Designing a helical minibinder against a bacterial glyoxalase-family protein

The surface that the binder covered was an open face of beta sheet, lined with aromatic and aliphatic side chains and bordered by a short acidic helix and its loops. The target was a bacterial glyoxalase/fosfomycin resistance/dioxygenase domain-containing protein. The 92-residue binder laid its second helix across the sheet and its first beside the acidic edge. All structures and outcomes here were computed by a prediction model, and real binding may differ.

Target sequence: MRIIPYLTFNGNCKEAFALYKDVLGGELFSMSFAEAPEETGMPKDNDLILHACLTVDDFSLMASDCPPGQPYRKPQGVSVSLNVDSVAEAERLFNGLSAGGSVLMPLAKTFWAERFAMFEDRFGIAWMVNCEGAK

Starting binder: SREEARALAREIDEALDAVEDLYREVSRLLRARGEQAVAYDVAKAFYRALHEVYRAVRRSSRGSIEGLEEALVALRGMRRDLEEILRELRSQ

Folding the sequences together gives this model.
């Protein structure tokens, strides 16, 4: 069994996953609506992503863009938590993902973590960065 | 073995062709009926599943047949699902 977050974007999945690959690393797969076989009748005149998968080690994050003509609803009440072993990595992840977004808790030491942050990136995805590092 | 891997690869190729043919027919019927939202959902699910098949096959390039076995199981599941959808569409 694997638990995999599947996200939905409002037309900017391509940009979001390009950022996520740049910051998180790993292997990116994507299939756009334009790349779908013509027999399927998928729209061809856009950058919309039909399916994307970023795999980092044994973990995956998946997504698609909301299809043309479908209502979009921003994700709420969910966050992707990045647990890391070093302050340097926590700083890199926070700075890379939070740029242009909205910071709820800036990256700082807390009573339970050497570094912790909560923020929404510029694509509307909520993240946590957690570094327990202090032993 | 190499013999087992070749046999699985042939079964996978045949199963891929079958699921692609089924998917195209399902998509065609859904669009013809004006069910574009359902057609998008089916397309998303199909290409997500197809990508998982590709990843499983790619793992076998390291000398293991486990990825090929996983791919074939996934393809058989996809085929069953598409056949059921097609049967429902044709009964309407």
């Amino acid at each position: 069994m694997r638990i995999i977050p599947y996200l939905t974007f409002n037309g900017n999945c391509k940009e979001a996953f390009a950022l996520y690959k740049d910051v998180l690393g790993g292997e990116l797969f994507s299939m756009s609506f334009a790349e779908a076989p013509e027999e399927t009748g998928m729209p061809k005149d856009n950058d919309l992503i039909l399916h994307a998968c970023l795999t980092v080690d044994d973990f995956s994050l998946m997504a698609s863009d909301c299809p043309p003509g479908q209502p979009y609803r921003k994700p709420q009440g969910v966050s992707v938590s990045l647990n890391v072993d070093s302050v340097a990595e926590a700083e890199r992840l926070f700075n890379g993902l939070s740029a242009g977004g909205s910071v709820l808790m800036p990256l700082a030491k807390t009573f339970w973590a050497e570094r912790f942050a909560m923020f929404e990136d510029r694509f509307g995805i909520a993240w946590m960065v957690n570094c327990e590092g202090a032993k | 073995s190499r013999e087992e891997a070749r046999a699985l690869a042939r079964e996978i190729d045949e199963a891929l062709d079958a699921v692609e043919d089924l998917y195209r027919e399902v998509s065609r019927l859904l669009r013809a009926r004006g069910e574009q939202a359902v057609a998008y959902d089916v397309a998303k699910a199909f290409y997500r599943a197809l990508h998982e098949v590709y990843r499983a096959v790619r793992r076998s390039s390291r000398g293991s047949i486990e990825g090929l076995e996983e791919a074939l199981v996934a393809l058989r599941g996809m085929r069953r699902d598409l056949e059921e959808i097609l049967r429902e569409l044709r009964s309407q």

Each design was built on the best design so far and compared with it. Changes are always in the binder, and target residues are marked as such.

H51S/Y54L was predicted to be strongly beneficial for binding. The binder's H51 had rested on target F29 and C53. Serine kept the F29 contact and hydrogen bonded to target H51, while L54 reached F29, which Y54 had not done steadily. A small polar residue beside a hydrophobic one plausibly fitted the sheet better, though neither change was tested alone. Both were carried forward.

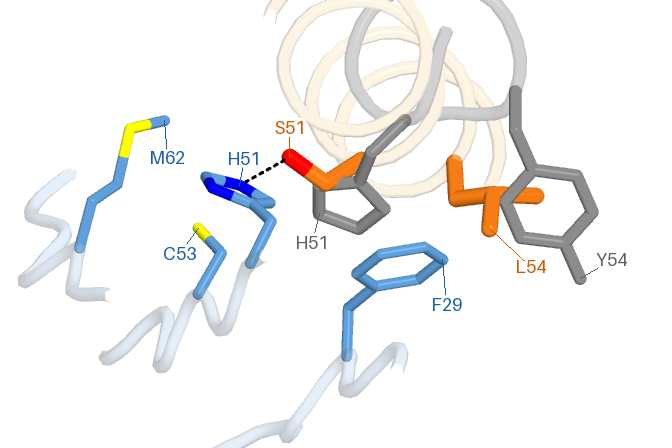
H51S/Y54L near target F29, H51, C53 and M62, with old side chains in gray, new ones in orange and target residues in blue. Each close-up shows one of several predicted models, with close polar atoms joined by dashes; only those that persist from model to model count as bonds in the text.

R31I came out as affinity-neutral in the prediction. Arginine in the first helix had hydrogen bonded to the backbone of target E38. Isoleucine gave that up but lay against target E39 and T40, and binder S27 gained a backbone hydrogen bond to target E39, perhaps compensating. R31 stayed.

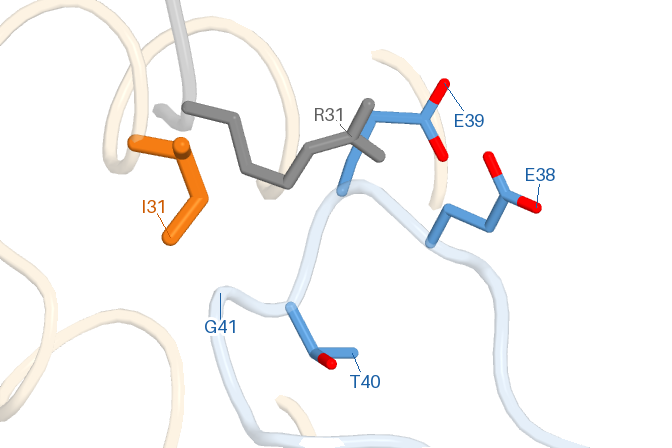
R31I beside target E38, E39, T40 and G41.

The V38A variant was predicted to bind better, and it became the best design so far. Neither side chain made steady contact with the target. Elsewhere, binder Y40 met target T40, binder L50 met target F29, and binder R59 formed a salt bridge with target D58. The effect was presumably indirect, perhaps because alanine suits a helix better than branched valine does.

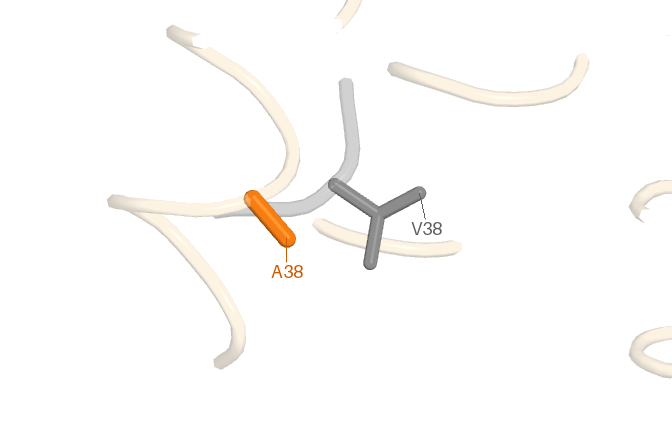
V38A, with no target residue close enough to draw.

Y23R was likely very detrimental to predicted binding and was dropped. Tyrosine had only grazed target E39, whereas arginine formed a salt bridge with it. However, binder Y40 lost target F33. An exposed salt bridge competes with water and may have been poor payment for the ring, but the contacts did not explain so large a loss.

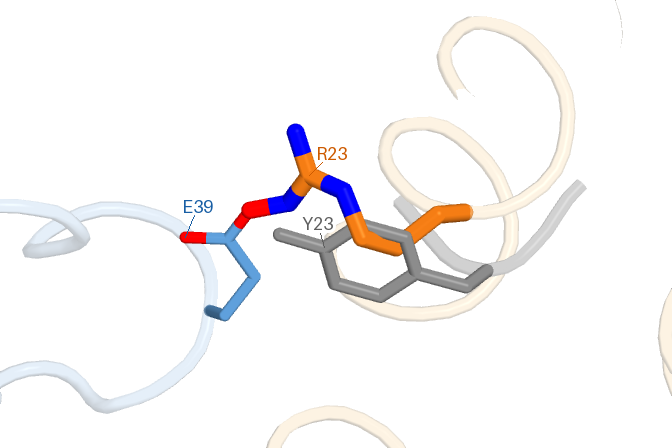
Y23R beside target E39.

R31Y/K44A was computed to be strongly affinity-reducing and was not kept. Y31 touched only target G41, giving up the arginine's hydrogen bond to the target E38 backbone and its contacts with E39 and T40. K44 had lain against target Y6 and L50, which alanine was too short to cover. Either loss could have been responsible.

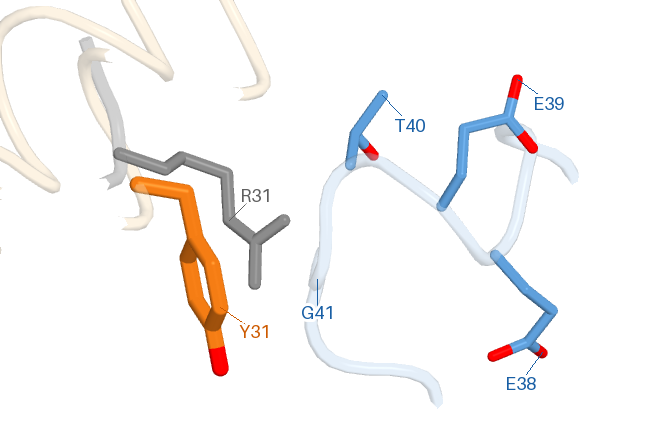
R31Y beside target E38, E39, T40 and G41.

The L50V/R55A variant was expected to bind about equally well, so the best design so far stood. Valine still touched target F29. Alanine removed a positive charge close to target R2, but also lost the arginine's packing on target T55 and its hydrogen bond to the target D58 backbone. Less repulsion and less contact may have cancelled out.

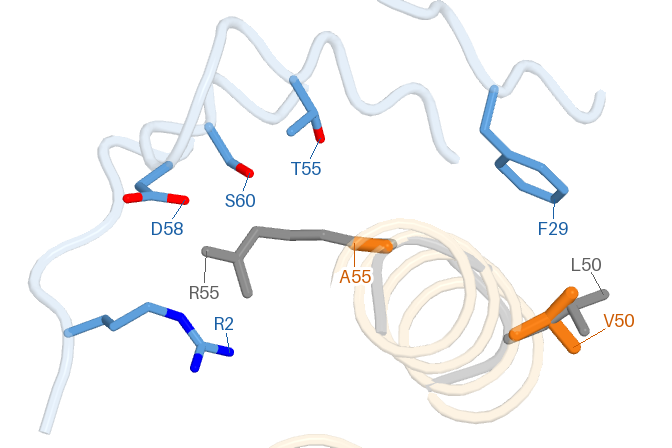
L50V/R55A near target R2, F29, T55, D58 and S60.

S27D was predicted to be detrimental and was discarded. Serine had just brushed target E39, and aspartate put a negative charge near both target E38 and E39. Repulsion was a reasonable explanation. On the sheet, binder Y47 and L50 also lost their contacts with target F29.

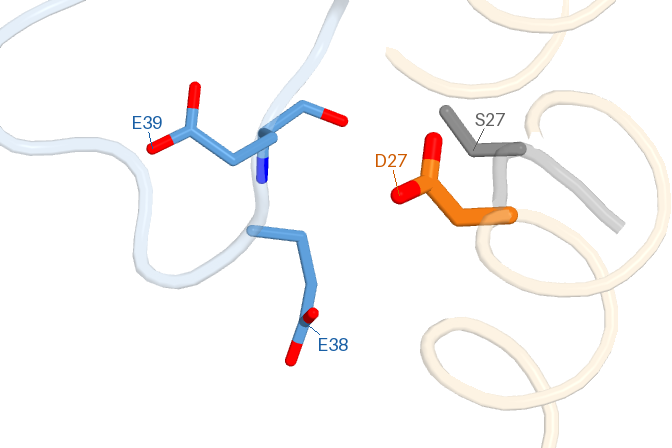
S27D beside target E38 and E39.

Y47V was strongly affinity-reducing in the model, so tyrosine stayed. Valine still reached the tyrosine's partners, target F29, M31 and L50, and added target H51. However, binder S51 lost its hydrogen bond and binder L50 slipped off target F29. The broad ring probably filled this hydrophobic patch in a way that a small branched side chain could not.

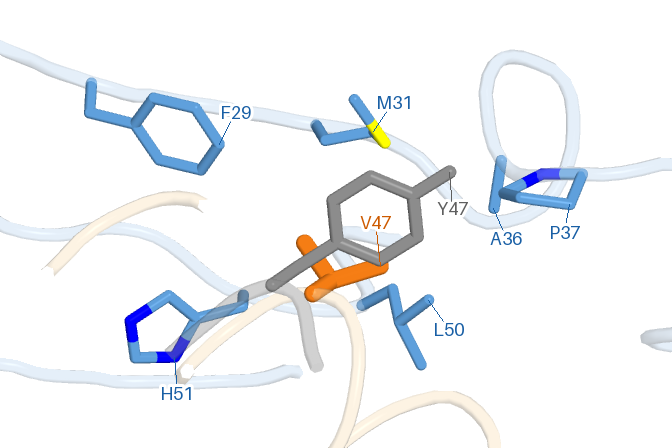
Y47V among target F29, M31, A36, P37, L50 and H51.

The R48W variant was predicted to bind far worse and was rejected. Tryptophan touched the same target Y6, H51 and M62 as arginine, while the salt bridge from binder R59 to target D58 disappeared. The unchanged partners explained little, although a rigid, bulky ring may have fitted less well than a flexible, charged chain.

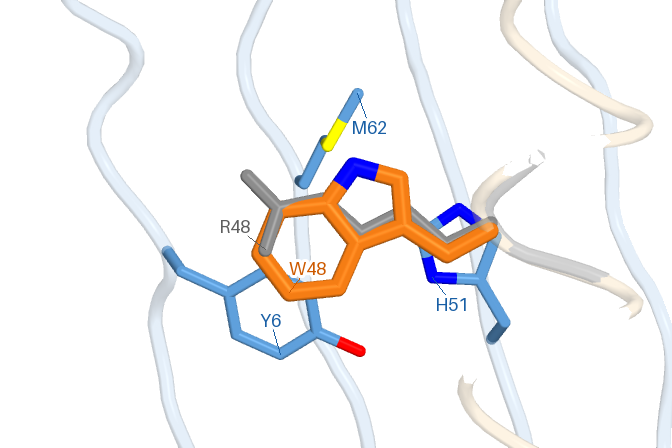
R48W against target Y6, H51 and M62.

R48M/I65T was likely detrimental, according to the prediction, and was set aside. Methionine also kept target Y6, H51 and M62, and position 65, in the third helix, made no steady target contact with either side chain. Binder Y40 lost target T40. This pair alone could not show which change was responsible.

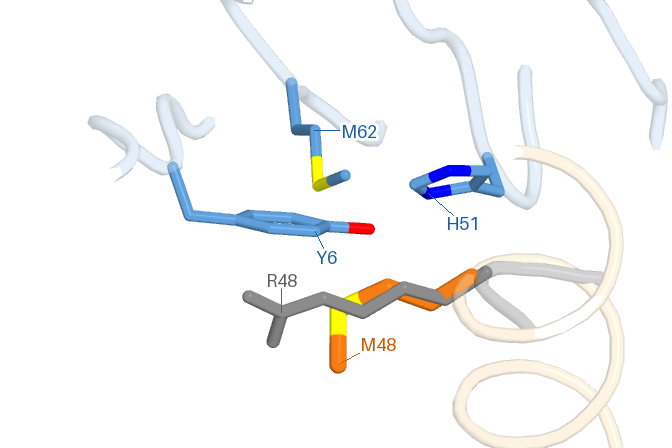
R48M against target Y6, H51 and M62.

Y40V was modelled as affinity-neutral and was not adopted. Tyrosine had touched target F33, T40, M42 and P67, while valine kept only F33 and T40. Unlike at position 47, the ring seemed dispensable, suggesting that modest hydrophobic cover was enough here.

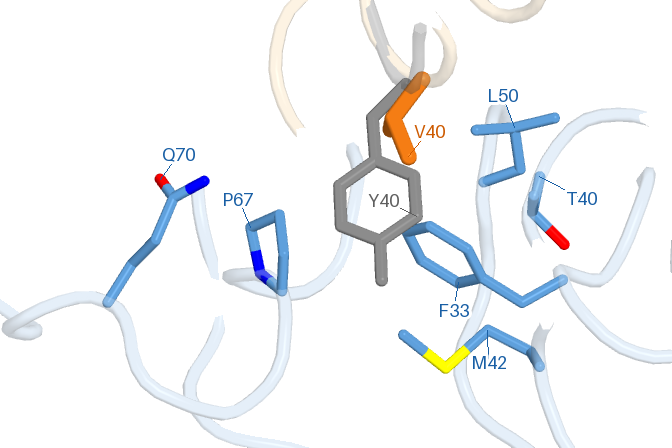
Y40V near target F33, T40, M42, L50, P67 and Q70.

The R24Q variant was predicted to bind about equally well, and R24 stayed. Glutamine exchanged a salt bridge with target E39 for contacts with target P37 and T40. As with Y23R, pairing a charge with this glutamate appeared to offer little advantage.

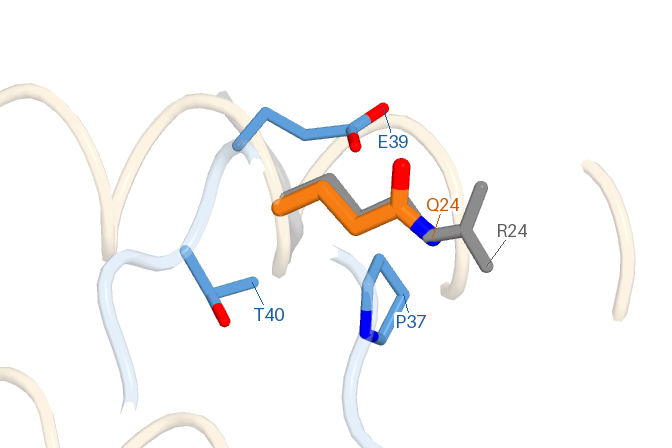
R24Q beside target P37, E39 and T40.

R48I/S51R was expected to be very detrimental and was dropped. The model could not place this binder with confidence, so there were no new contacts to interpret. The changes removed both the arginine over target Y6, H51 and M62 and the serine that hydrogen bonded to target H51. Crowding by the large R51 was possible but unproven.

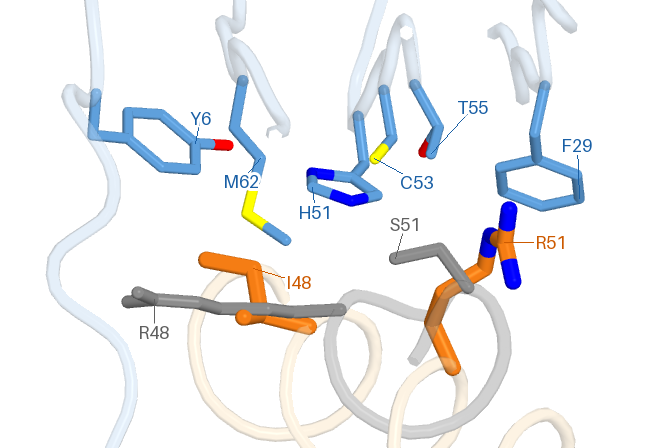
R48I/S51R with target Y6, F29, H51, C53, T55 and M62.

R48M alone was computed to be affinity-reducing and was not kept. Methionine again touched target Y6, H51 and M62, but binder Y40 lost target T40 and binder L50 lost target F29. This change could therefore account for the earlier R48M/I65T result. In this background, arginine's polar tip or longer reach may have helped seat the helix.

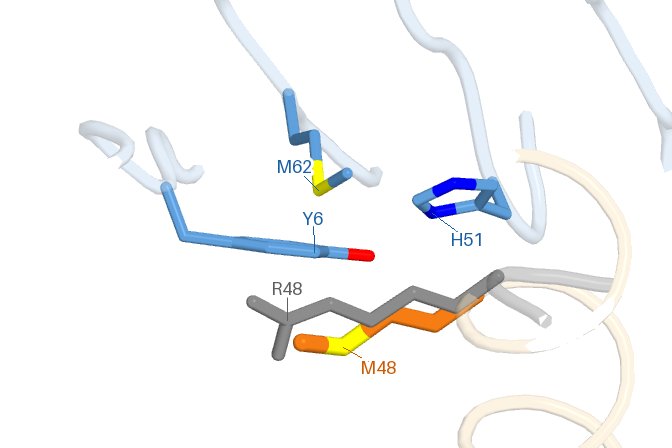
R48M against target Y6, H51 and M62.

The A43M/R48L variant was predicted to bind far worse and was discarded. Alanine had sat lightly against target T40 and L50, whereas methionine reached target P37 and T40, and binder Y40 lost its own T40 contact. Leucine kept the arginine's partners. The loss resembled earlier results at position 48, but crowding by M43 could also have contributed.

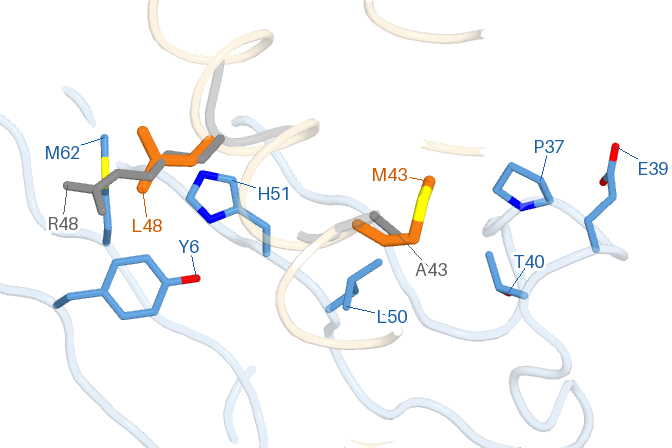
A43M/R48L near target Y6, P37, E39, T40, L50, H51 and M62.

A39V was likely beneficial for predicted binding and was carried forward. Alanine had made no steady contact, while valine packed against target T40, which binder Y40 released. Binder S27 also met target T40, R28 met target E39, and A43 met target L50. A little more hydrophobic bulk apparently helped both helices settle around the target's helical edge.

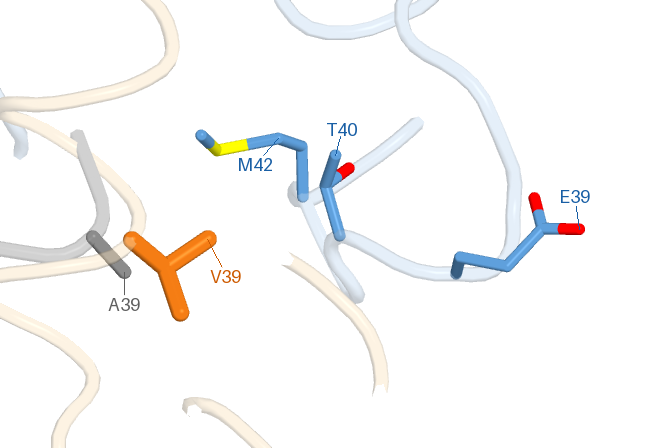
A39V beside target E39, T40 and M42.

G63D was affinity-reducing in the prediction, so glycine stayed. This loop position had no steady target contact before or after, yet binder Y23 and R24 both lost target P37. Glycine allows backbone angles that other residues disfavor, so replacing it may have shifted the helices, though the contacts gave no direct cause.

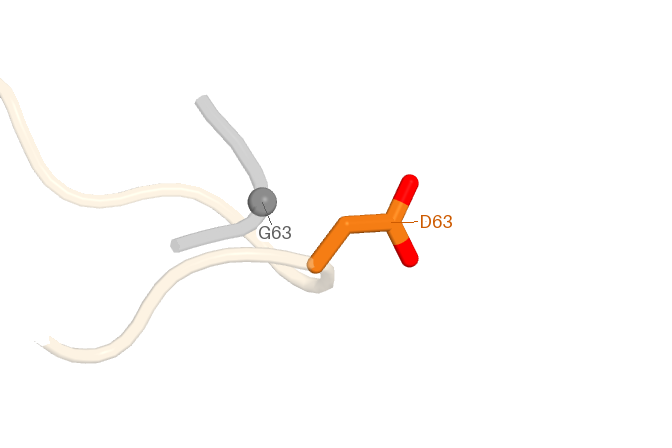
G63D, with the old binder laid onto the new pose and no target residue close enough to draw.

The S27A/S64N variant was expected to bind about equally well and was not adopted. Alanine kept target T40 but lost target E39, and loop position 64 stayed clear of the target. The serine hydroxyl at 27 seemed unnecessary.

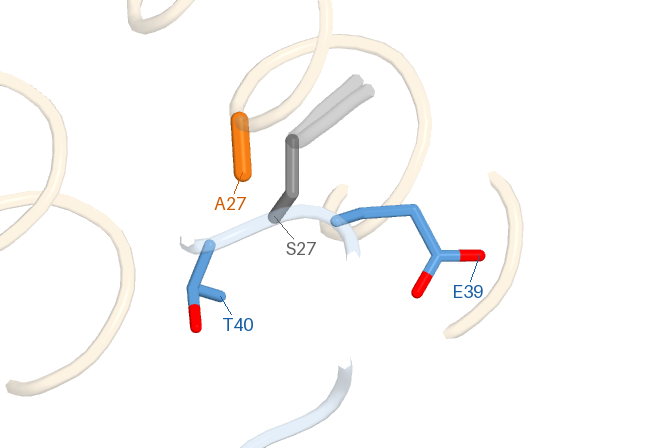
S27A beside target E39 and T40.

S27A/R48M was predicted to be neutral, leaving the best design so far in place. A27 again touched target T40, and M48 kept target Y6 and H51 but lost M62. Methionine's earlier penalty did not appear. A39V or S27A may have offset it, but the contacts did not show how.

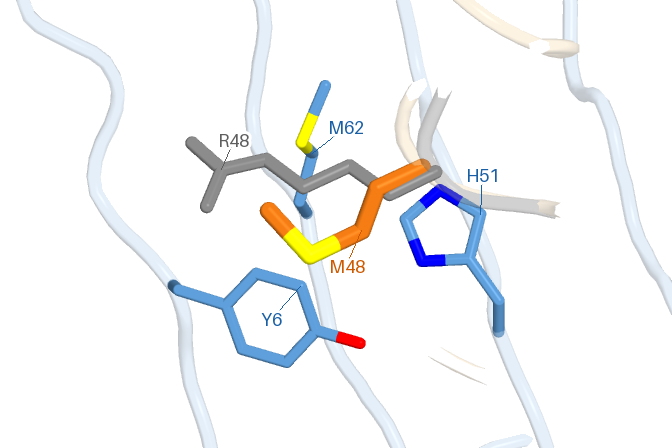
R48M with target Y6, H51 and M62.

The best design overall carried V38A/A39V/H51S/Y54L. It was predicted to bind far better than the starting binder, with a confidently modelled interface.

Final binder: SREEARALAREIDEALDAVEDLYREVSRLLRARGEQAAVYDVAKAFYRALSEVLRAVRRSSRGSIEGLEEALVALRGMRRDLEEILRELRSQ

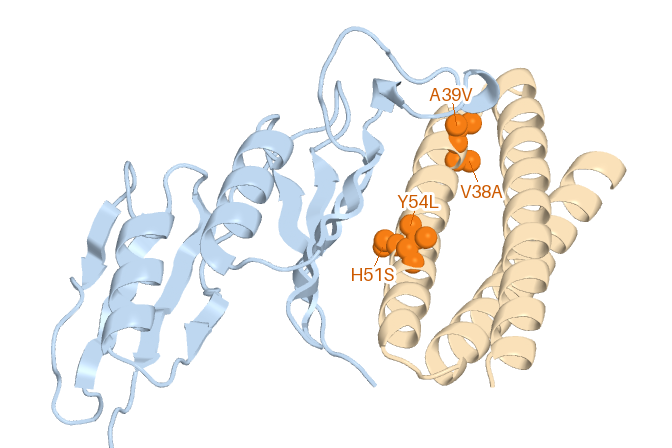
The final complex, with the target in pale blue, the binder in pale orange and side chains that differ from the start as orange spheres.

The predictions favored a second helix fitted closely to the sheet. That meant a large aromatic side chain at binder position 47 over target F29, M31 and L50, and a small hydrogen-bonding residue at 51 together with leucine at 54 near target F29. Arginine was the safest choice at 48, over target Y6, H51 and M62. Methionine there was tolerated in only one setting, and every design with tryptophan, leucine or isoleucine there fared far worse.

Toward the acidic edge, the predictions favored valine at binder position 39 against target T40, alanine at 38 and a small uncharged residue at 27, while positions 24, 31 and 40 each tolerated a substitute. They argued against aspartate at 27, arginine at 23, replacing the loop glycine at 63 with aspartate, and combining tyrosine at 31 with alanine at 44. Overall, they rewarded side chains that suited the shape of this surface more than added salt bridges.